Fitting a helical minibinder to ribosome-binding factor A

The site on this target, ribosome-binding factor A from the FCB group of bacteria, poses a problem of mixed chemistry. A helix and a neighboring sheet expose hydrophobic side chains among charged and polar ones, so a binder must cover the former without stranding the latter away from water. All structures and binding outcomes here are computed by a model that predicts structure, and none is measured.

The target sequence is MPSYRPESVGKAIQVALSEILHTETRDPGLSEVTITAVTMSRDLRTARVYISVMSGSVAQTEALERLMGAISFLRRALAQRVQLRHVPELVFAWDDSITQGARIEQLLNNLNT

The 68-residue starting binder is QSREEKRRALLIELNDLYTDYVEKNGGPSEEVKEMMKEVLKAFKDPDTSIEELKKRIEKFKEVIKENQ

Backbone model:
Amino acid sequence: MPSYRPESVGKAIQVALSEILHTETRDPGLSEVTITAVTMSRDLRTARVYISVMSGSVAQTEALERLMGAISFLRRALAQRVQLRHVPELVFAWDDSITQGARIEQLLNNLNT
Amino acid sequence: QSREEKRRALLIELNDLYTDYVEKNGGPSEEVKEMMKEVLKAFKDPDTSIEELKKRIEKFKEVIKENQ
């Protein structure tokens, strides 16, 4: 039986999806996609999957389109790896933390001068 | 700001509309899913203008409202 806490389910899905993307896809457009977090809706029926793509808007669009086209495959593979009462719908959003990390490094560099 | 930054901001706006809709409704209708694909095709074309992308996002908002 899966955990009742959304954070625990989100972490399990993050690990499983990261493994699926790394080991079970051969799409080079997805090889540069990193899953950085997964948050669950309160009823556990939707998983918001945060992704990081280090390319421009066209490449980001392509990655999103490929992920959306793979949802059925990803949900089936997820069902094989995580014990869930029901497999959630997957939606994808960009994680802005890499941009924030670059800002923090810039601030730290300014302080060292 | 730069054209690329404006395009990225619009792509994020589009995706936020879609993901919020899916979360509220427990999944996309076929009409919303097909419209999302159409707008993404426009974003994949690097020559699509900012104004055209904005128009498509506004139409997407109308489709979402019709499918709530």

The binder's first helix runs past the target's Ser57, Trp94, Val91 and Arg48, while its second faces the target helix bearing Thr61, Leu64, Glu65 and Met68. Each candidate carries swaps in the binder and is compared with the parent, the best design so far.

The first candidate combines L11V, N15P, K41I and K44Q. Leu11 rests on the target's Gln60, Thr61 and Trp94; Asn15 meets Leu64 and Trp94 and hydrogen-bonds to the Phe92 backbone; Lys41 grazes Glu65; and Lys44 touches Thr61 and forms a salt bridge with Glu65. The candidate ranks far worse, and the model cannot place it reliably. Proline, which disrupts helices and cannot replace asparagine's hydrogen bond, is a plausible culprit among the four.

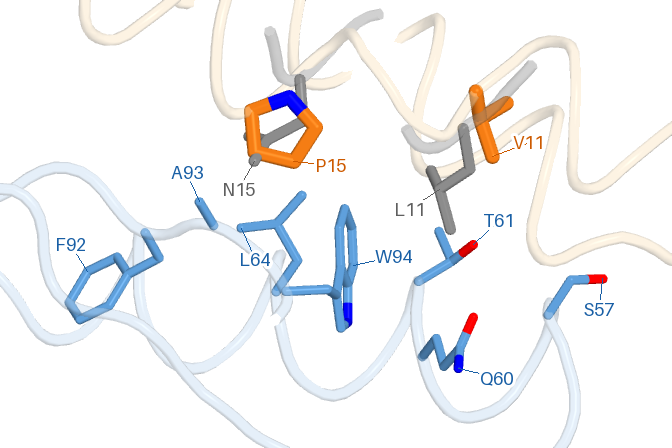
N15P and L11V on the parent's pose near the target's Thr61, Phe92 and Trp94, with old side chains gray, new ones orange and target residues blue. These views use one predicted model apiece and draw its polar contacts as dashes; the description keeps to bonds found in a majority of the models.

V22K and L40N replace a valine touching the target's Val91 and a leucine lying across its Thr61, Leu64 and Glu65. Predicted binding diminishes sharply, and no dependable pose emerges. Both swaps put polar groups against hydrophobic surface, where shedding water is probably costly.

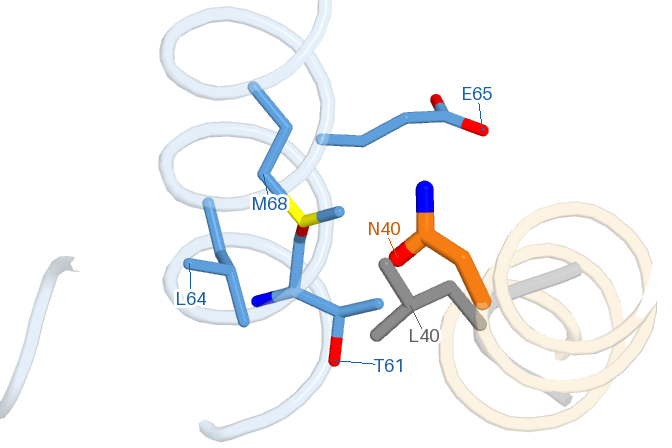
L40N on the parent's pose beside the target's Thr61, Leu64, Glu65 and Met68.

T19I alters a threonine that hydrogen-bonds to the target's Arg48 and touches its Val91. This candidate is a far better predicted binder and becomes the parent. Ile19 covers the target's Val91 and Ala93, while the bonds from binder positions 19 and 20 to Arg48 disappear. Hydrophobic contact with this strand apparently outweighs those polar interactions, which must compete with water.

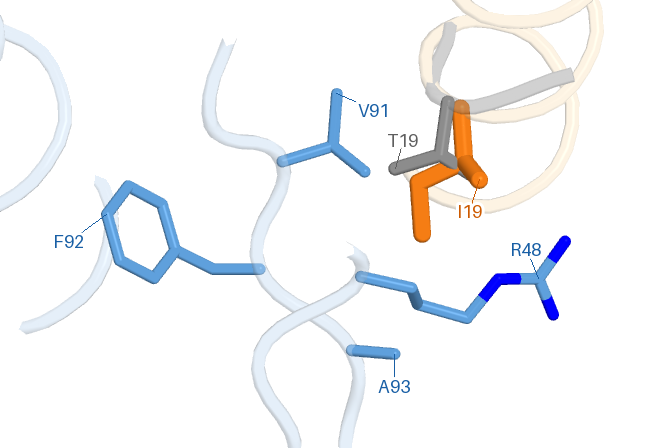
T19I with the target's Arg48, Val91, Phe92 and Ala93.

N25H and K33Y change residues that have no lasting contact with the target. The pair ranks better and is carried forward. His25 stays clear of the interface, whereas Tyr33 leans on the target's Met68 and hydrogen-bonds to its backbone. Tyrosine's combination of ring and hydroxyl is the likelier explanation, although it is not tested alone.

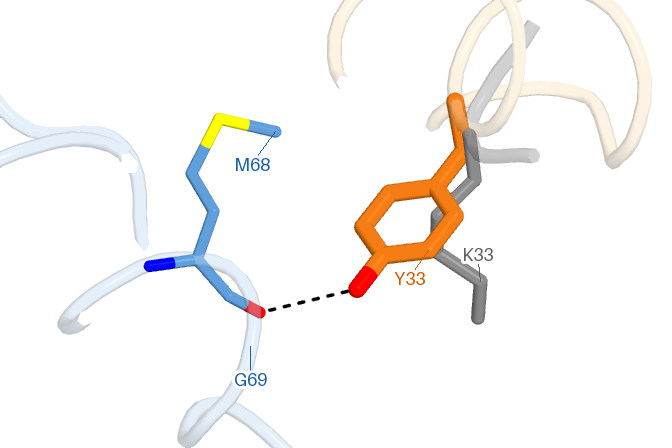
K33Y beside the target's Met68 and Gly69.

Next come Q1E, E4L, E5Q and Y33I. Gln1 and Glu5 lie off the interface, Glu4 touches the target's Gly56 and hydrogen-bonds to Ser57, and Tyr33 holds Met68. These swaps are predicted to diminish binding greatly. Leu4 only brushes the target's Val58, Ile33 makes no steady contact, and the binder's Leu11 and Asn15 leave Trp94. Losing hydrogen bonds on both helices may loosen the whole arrangement.

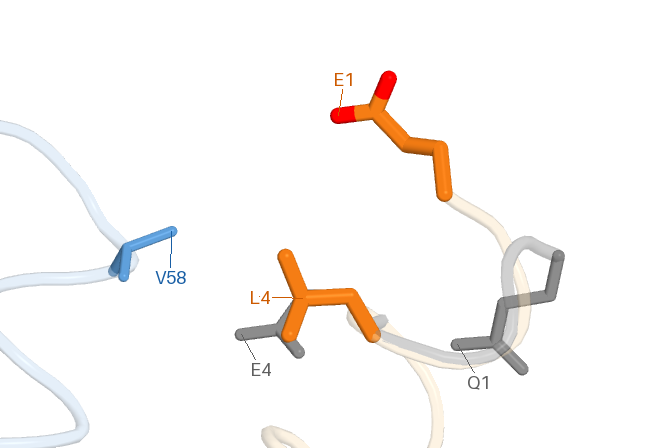
E4L and Q1E with the target's Val58, the parent overlaid on the new pose.

Another candidate carries R7M, D16E, Y33Q and L40F. Arg7 skims the target's Ser57 and Val58, Asp16 has no steady partner, Tyr33 binds Met68, and Leu40 spans Thr61, Leu64 and Glu65. It ranks worse. Glu16 gains a salt bridge to the target's Arg48 and Phe40 reaches Met68, but Gln33 lets go of Met68 and the binder's Ile12 leaves Trp94. The added contacts seem not to repay the losses.

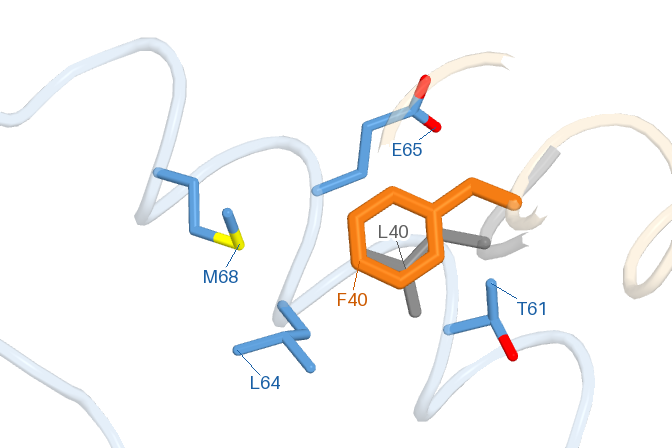
L40F against the target's Thr61, Leu64, Glu65 and Met68.

I12H and K37M replace an isoleucine on the target's Trp94 and a lysine without a regular partner. Together they are predicted to boost binding, and both are kept. His12 preserves the Trp94 contact, though the binder's Asn15 loses it, and Met37 settles against the target's Glu65 and Met68. Methionine's flexible, nonpolar chain plausibly extends the covered patch, but histidine may contribute too.

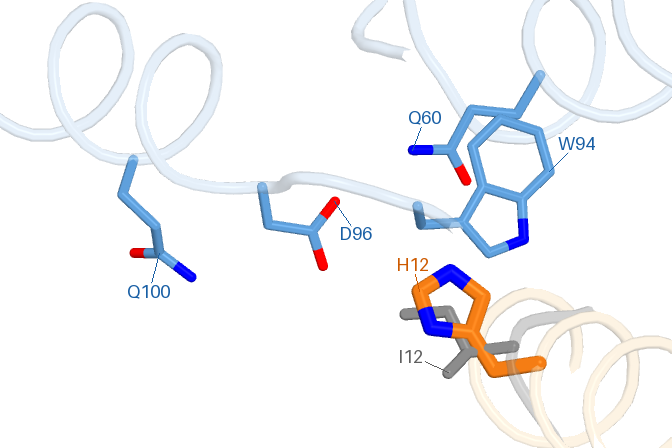
I12H among the target's Gln60, Trp94, Asp96 and Gln100.

I19L, Y33F, L40I and F43M are all conservative swaps. Ile19 covers the target's Val91 and Ala93, Tyr33 engages Met68, Leu40 meets Leu64 and Glu65, and Phe43 touches Thr61. The result is a poorer predicted binder. These contacts largely persist, and Leu19 even adds the target's Phe92, but Phe33 has no hydroxyl to bond with the Met68 backbone. That loss may matter, as may subtler changes in shape.

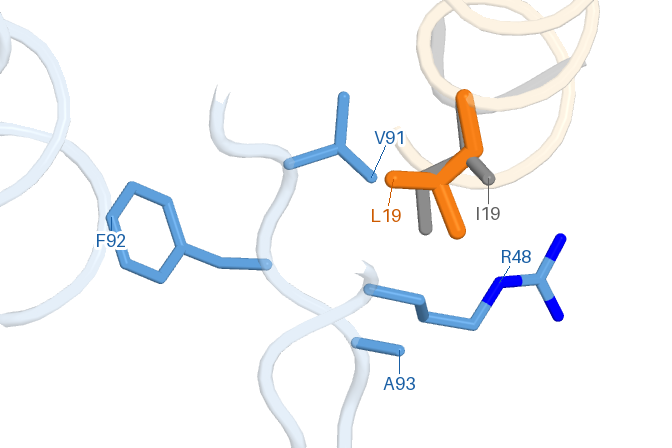
I19L with the target's Arg48, Val91, Phe92 and Ala93.

R8L, F43L, D47E and E66A follow. Arg8 now only grazes the target's Gly56, Ser57 and Gln60, Phe43 rests on Thr61, and Asp47 and Glu66 are outside the interface. The candidate ranks better and takes over as parent. Leu8 fits against the target's Ser57 and Gln60, Leu43 keeps only a light touch on Thr61, and the binder's Leu40 gains Met68. Glu4 gives up its bond to the Ser57 side chain. Closer packing at positions 8 and 40 may explain the gain, though no swap is isolated.

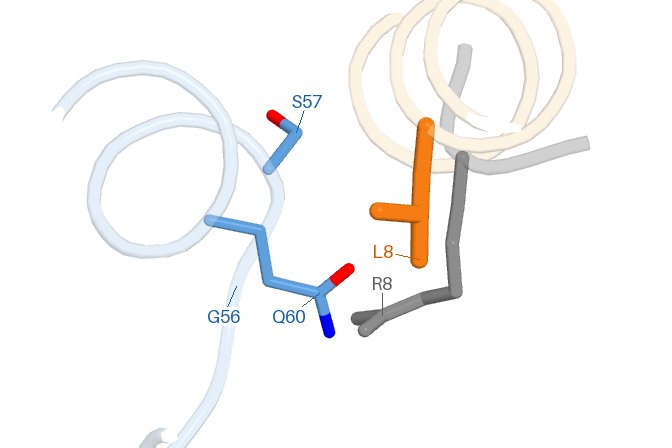
R8L near the target's Gly56, Ser57 and Gln60.

R7I changes an arginine in glancing contact with the target's Ser57. The ranking is essentially unchanged, so the parent stays. Ile7 just reaches the target's Thr61, and the binder's Met37 loses Glu65. Neither side chain at position 7 appears to contribute much.

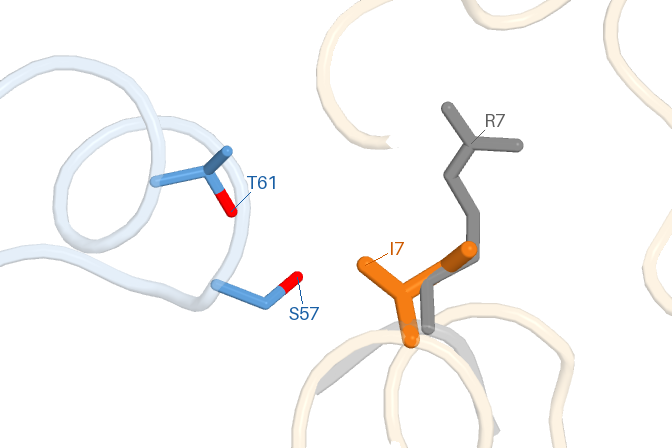
R7I near the target's Ser57 and Thr61.

M36L replaces a methionine that lightly touches the target's Leu64 and Met68. This swap is predicted to diminish binding. Leu36 still brushes Met68, but the binder shifts, taking its Glu4 and Leu8 away from the target's Ser57. Such faint local contacts hardly explain the result; perhaps branched leucine fits less easily than methionine between the binder's helices.

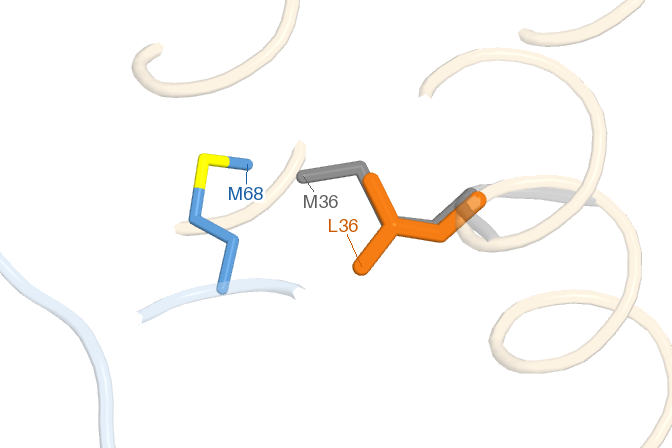
M36L beside the target's Met68, the parent overlaid on the new pose.

Y18H and L40Q act on a tyrosine bridging the target's Met68 and Val91 and the leucine covering its Leu64, Glu65 and Met68. The candidate ranks far worse and has no trustworthy placement. Both replacements are more polar, and probably make poor covers for the surface around Met68.

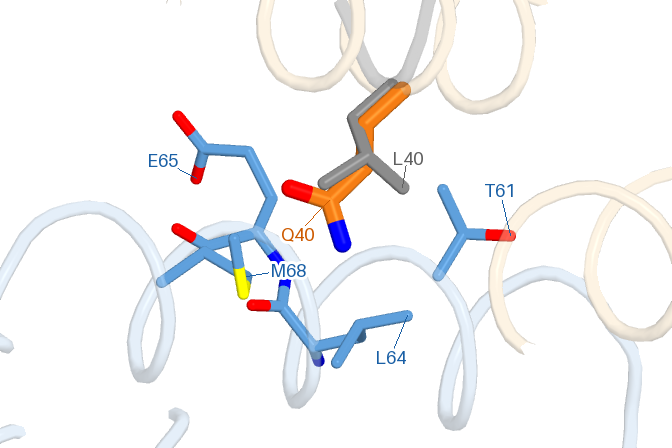
L40Q on the parent's pose with the target's Thr61, Leu64, Glu65 and Met68.

E4D and R7Y change the glutamate bonded to the backbone of the target's Ser57 and the arginine skimming that same residue. They yield a poorer predicted binder. Asp4 merely grazes the target's Val58, Tyr7 finds no steady partner, and the pose slides, pulling the binder's Leu11 off Gln60 and Trp94. Aspartate, one carbon shorter than glutamate, may be unable to preserve the backbone bond.

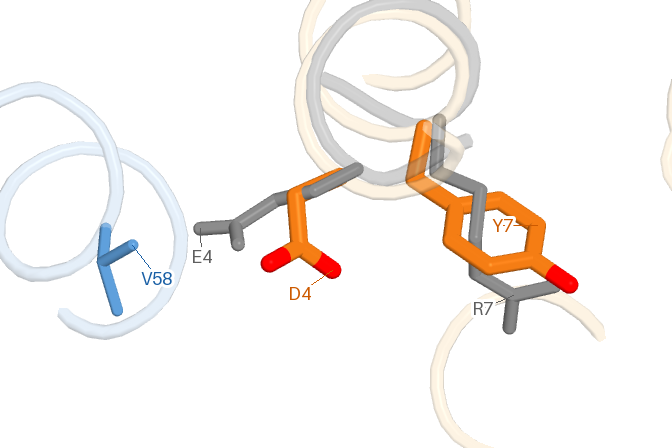
E4D and R7Y with the target's Val58, the parent overlaid on the new pose.

L40E alone changes the leucine on the target's Leu64, Glu65 and Met68. Predicted binding falls steeply, leaving no credible pose. A carboxylate here would be partly buried against hydrophobic residues and close to the like charge of Glu65. Since the candidates with asparagine and glutamine here also rank far worse, loss of nonpolar character is a likely common cause.

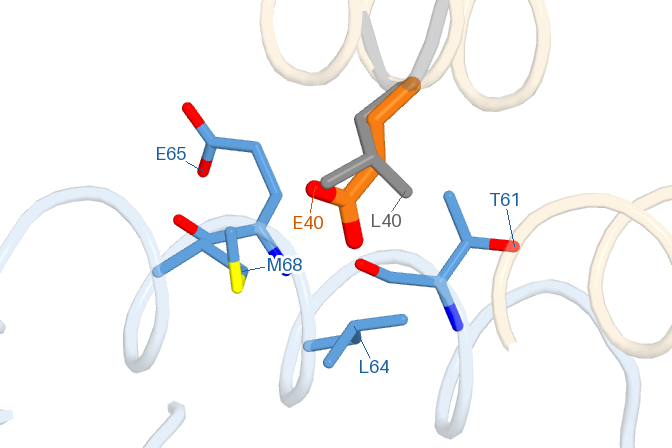
L40E on the parent's pose facing the target's Thr61, Leu64, Glu65 and Met68.

E4Q and M36H replace the glutamate bonded to the target's Ser57 backbone and the methionine bordering its Leu64 and Met68. This pair ranks far worse, with its position on the target unresolved. Neutral glutamine may accept the hydrogen bond less well, and a polar ring may disturb packing at position 36; the effects cannot be separated.

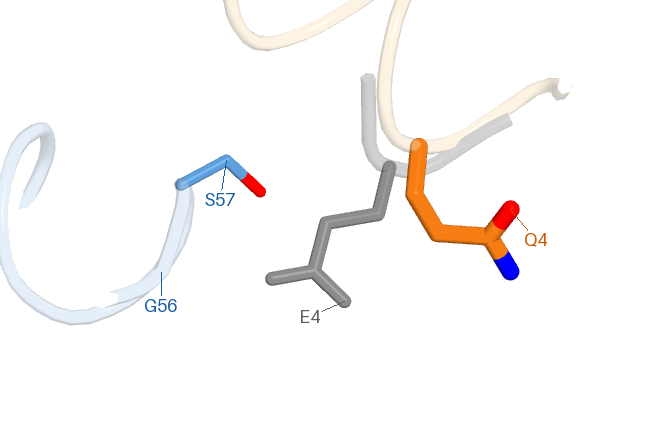
E4Q on the parent's pose near the target's Gly56 and Ser57.

I19V and L43N alter the isoleucine on the target's Val91 and Ala93 and the leucine just touching its Thr61. The candidate is a much poorer predicted binder. Asn43 gains a hydrogen bond to Thr61, but Val19 no longer reaches Ala93, and the binder's Leu40 loses Met68. Valine, like the similarly sized threonine, seems too short, although Asn43 could also unsettle its helix.

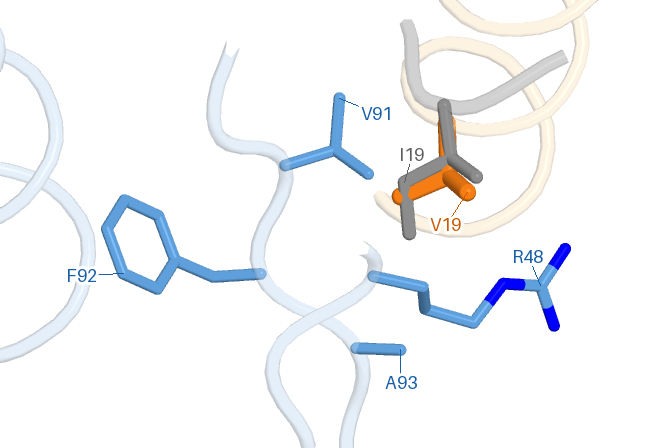
I19V with the target's Arg48, Val91, Phe92 and Ala93.

N15D, Y18A, E23V and L43Q come together. Asn15 touches the target's Leu64 and bonds to the Phe92 backbone, Tyr18 spans Met68 and Val91, Glu23 pairs with Arg48, and Leu43 brushes Thr61. The combination ranks far worse, and the model settles on no convincing complex. Aspartate cannot donate a hydrogen bond as asparagine can, alanine removes a ring and valine forfeits a salt bridge, so several causes are plausible.

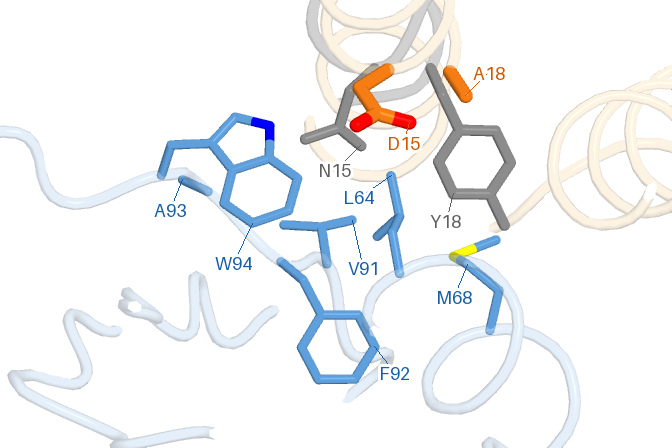
N15D and Y18A on the parent's pose near the target's Leu64, Met68, Val91 and Phe92.

The best design overall carries R8L, I12H, T19I, N25H, K33Y, K37M, F43L, D47E and E66A. It ranks far better than the start, and its interface is predicted with confidence.

Its sequence is QSREEKRLALLHELNDLYIDYVEKHGGPSEEVYEMMMEVLKALKDPETSIEELKKRIEKFKEVIKANQ

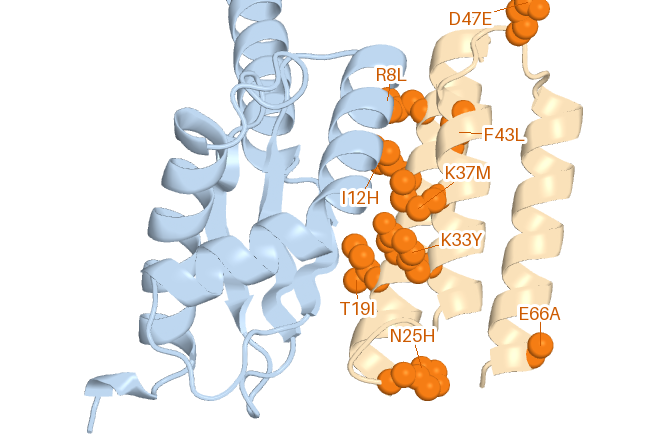
The whole final complex, with the target pale blue, the binder pale orange and side chains that differ from the start as orange spheres.

For this target, the predictions favor broad nonpolar coverage held in place by hydrogen bonds to the backbone. The clearest evidence, from single swaps, supports binder Ile19 over the target's Val91 and Ala93, Leu40 over Leu64, Glu65 and Met68, and methionine at the bordering position 36. Binder Tyr18, Val22 and Met37 extend the cover on Val91 and Met68, while Leu8, Leu11 and His12 occupy the region around Gln60 and Trp94.

The favored polar residues, judged only from combined swaps, are binder Glu4, Asn15 and Tyr33, which bond to the backbones of the target's Ser57, Phe92 and Met68, respectively. Binder Glu23 supplies a salt bridge to Arg48, and Lys44 pairs with Glu62 and Glu65. The predictions argue against polar or acidic side chains at position 40 and, less directly, against a shorter residue at 19, proline in the first helix, and swaps that sacrifice those backbone bonds.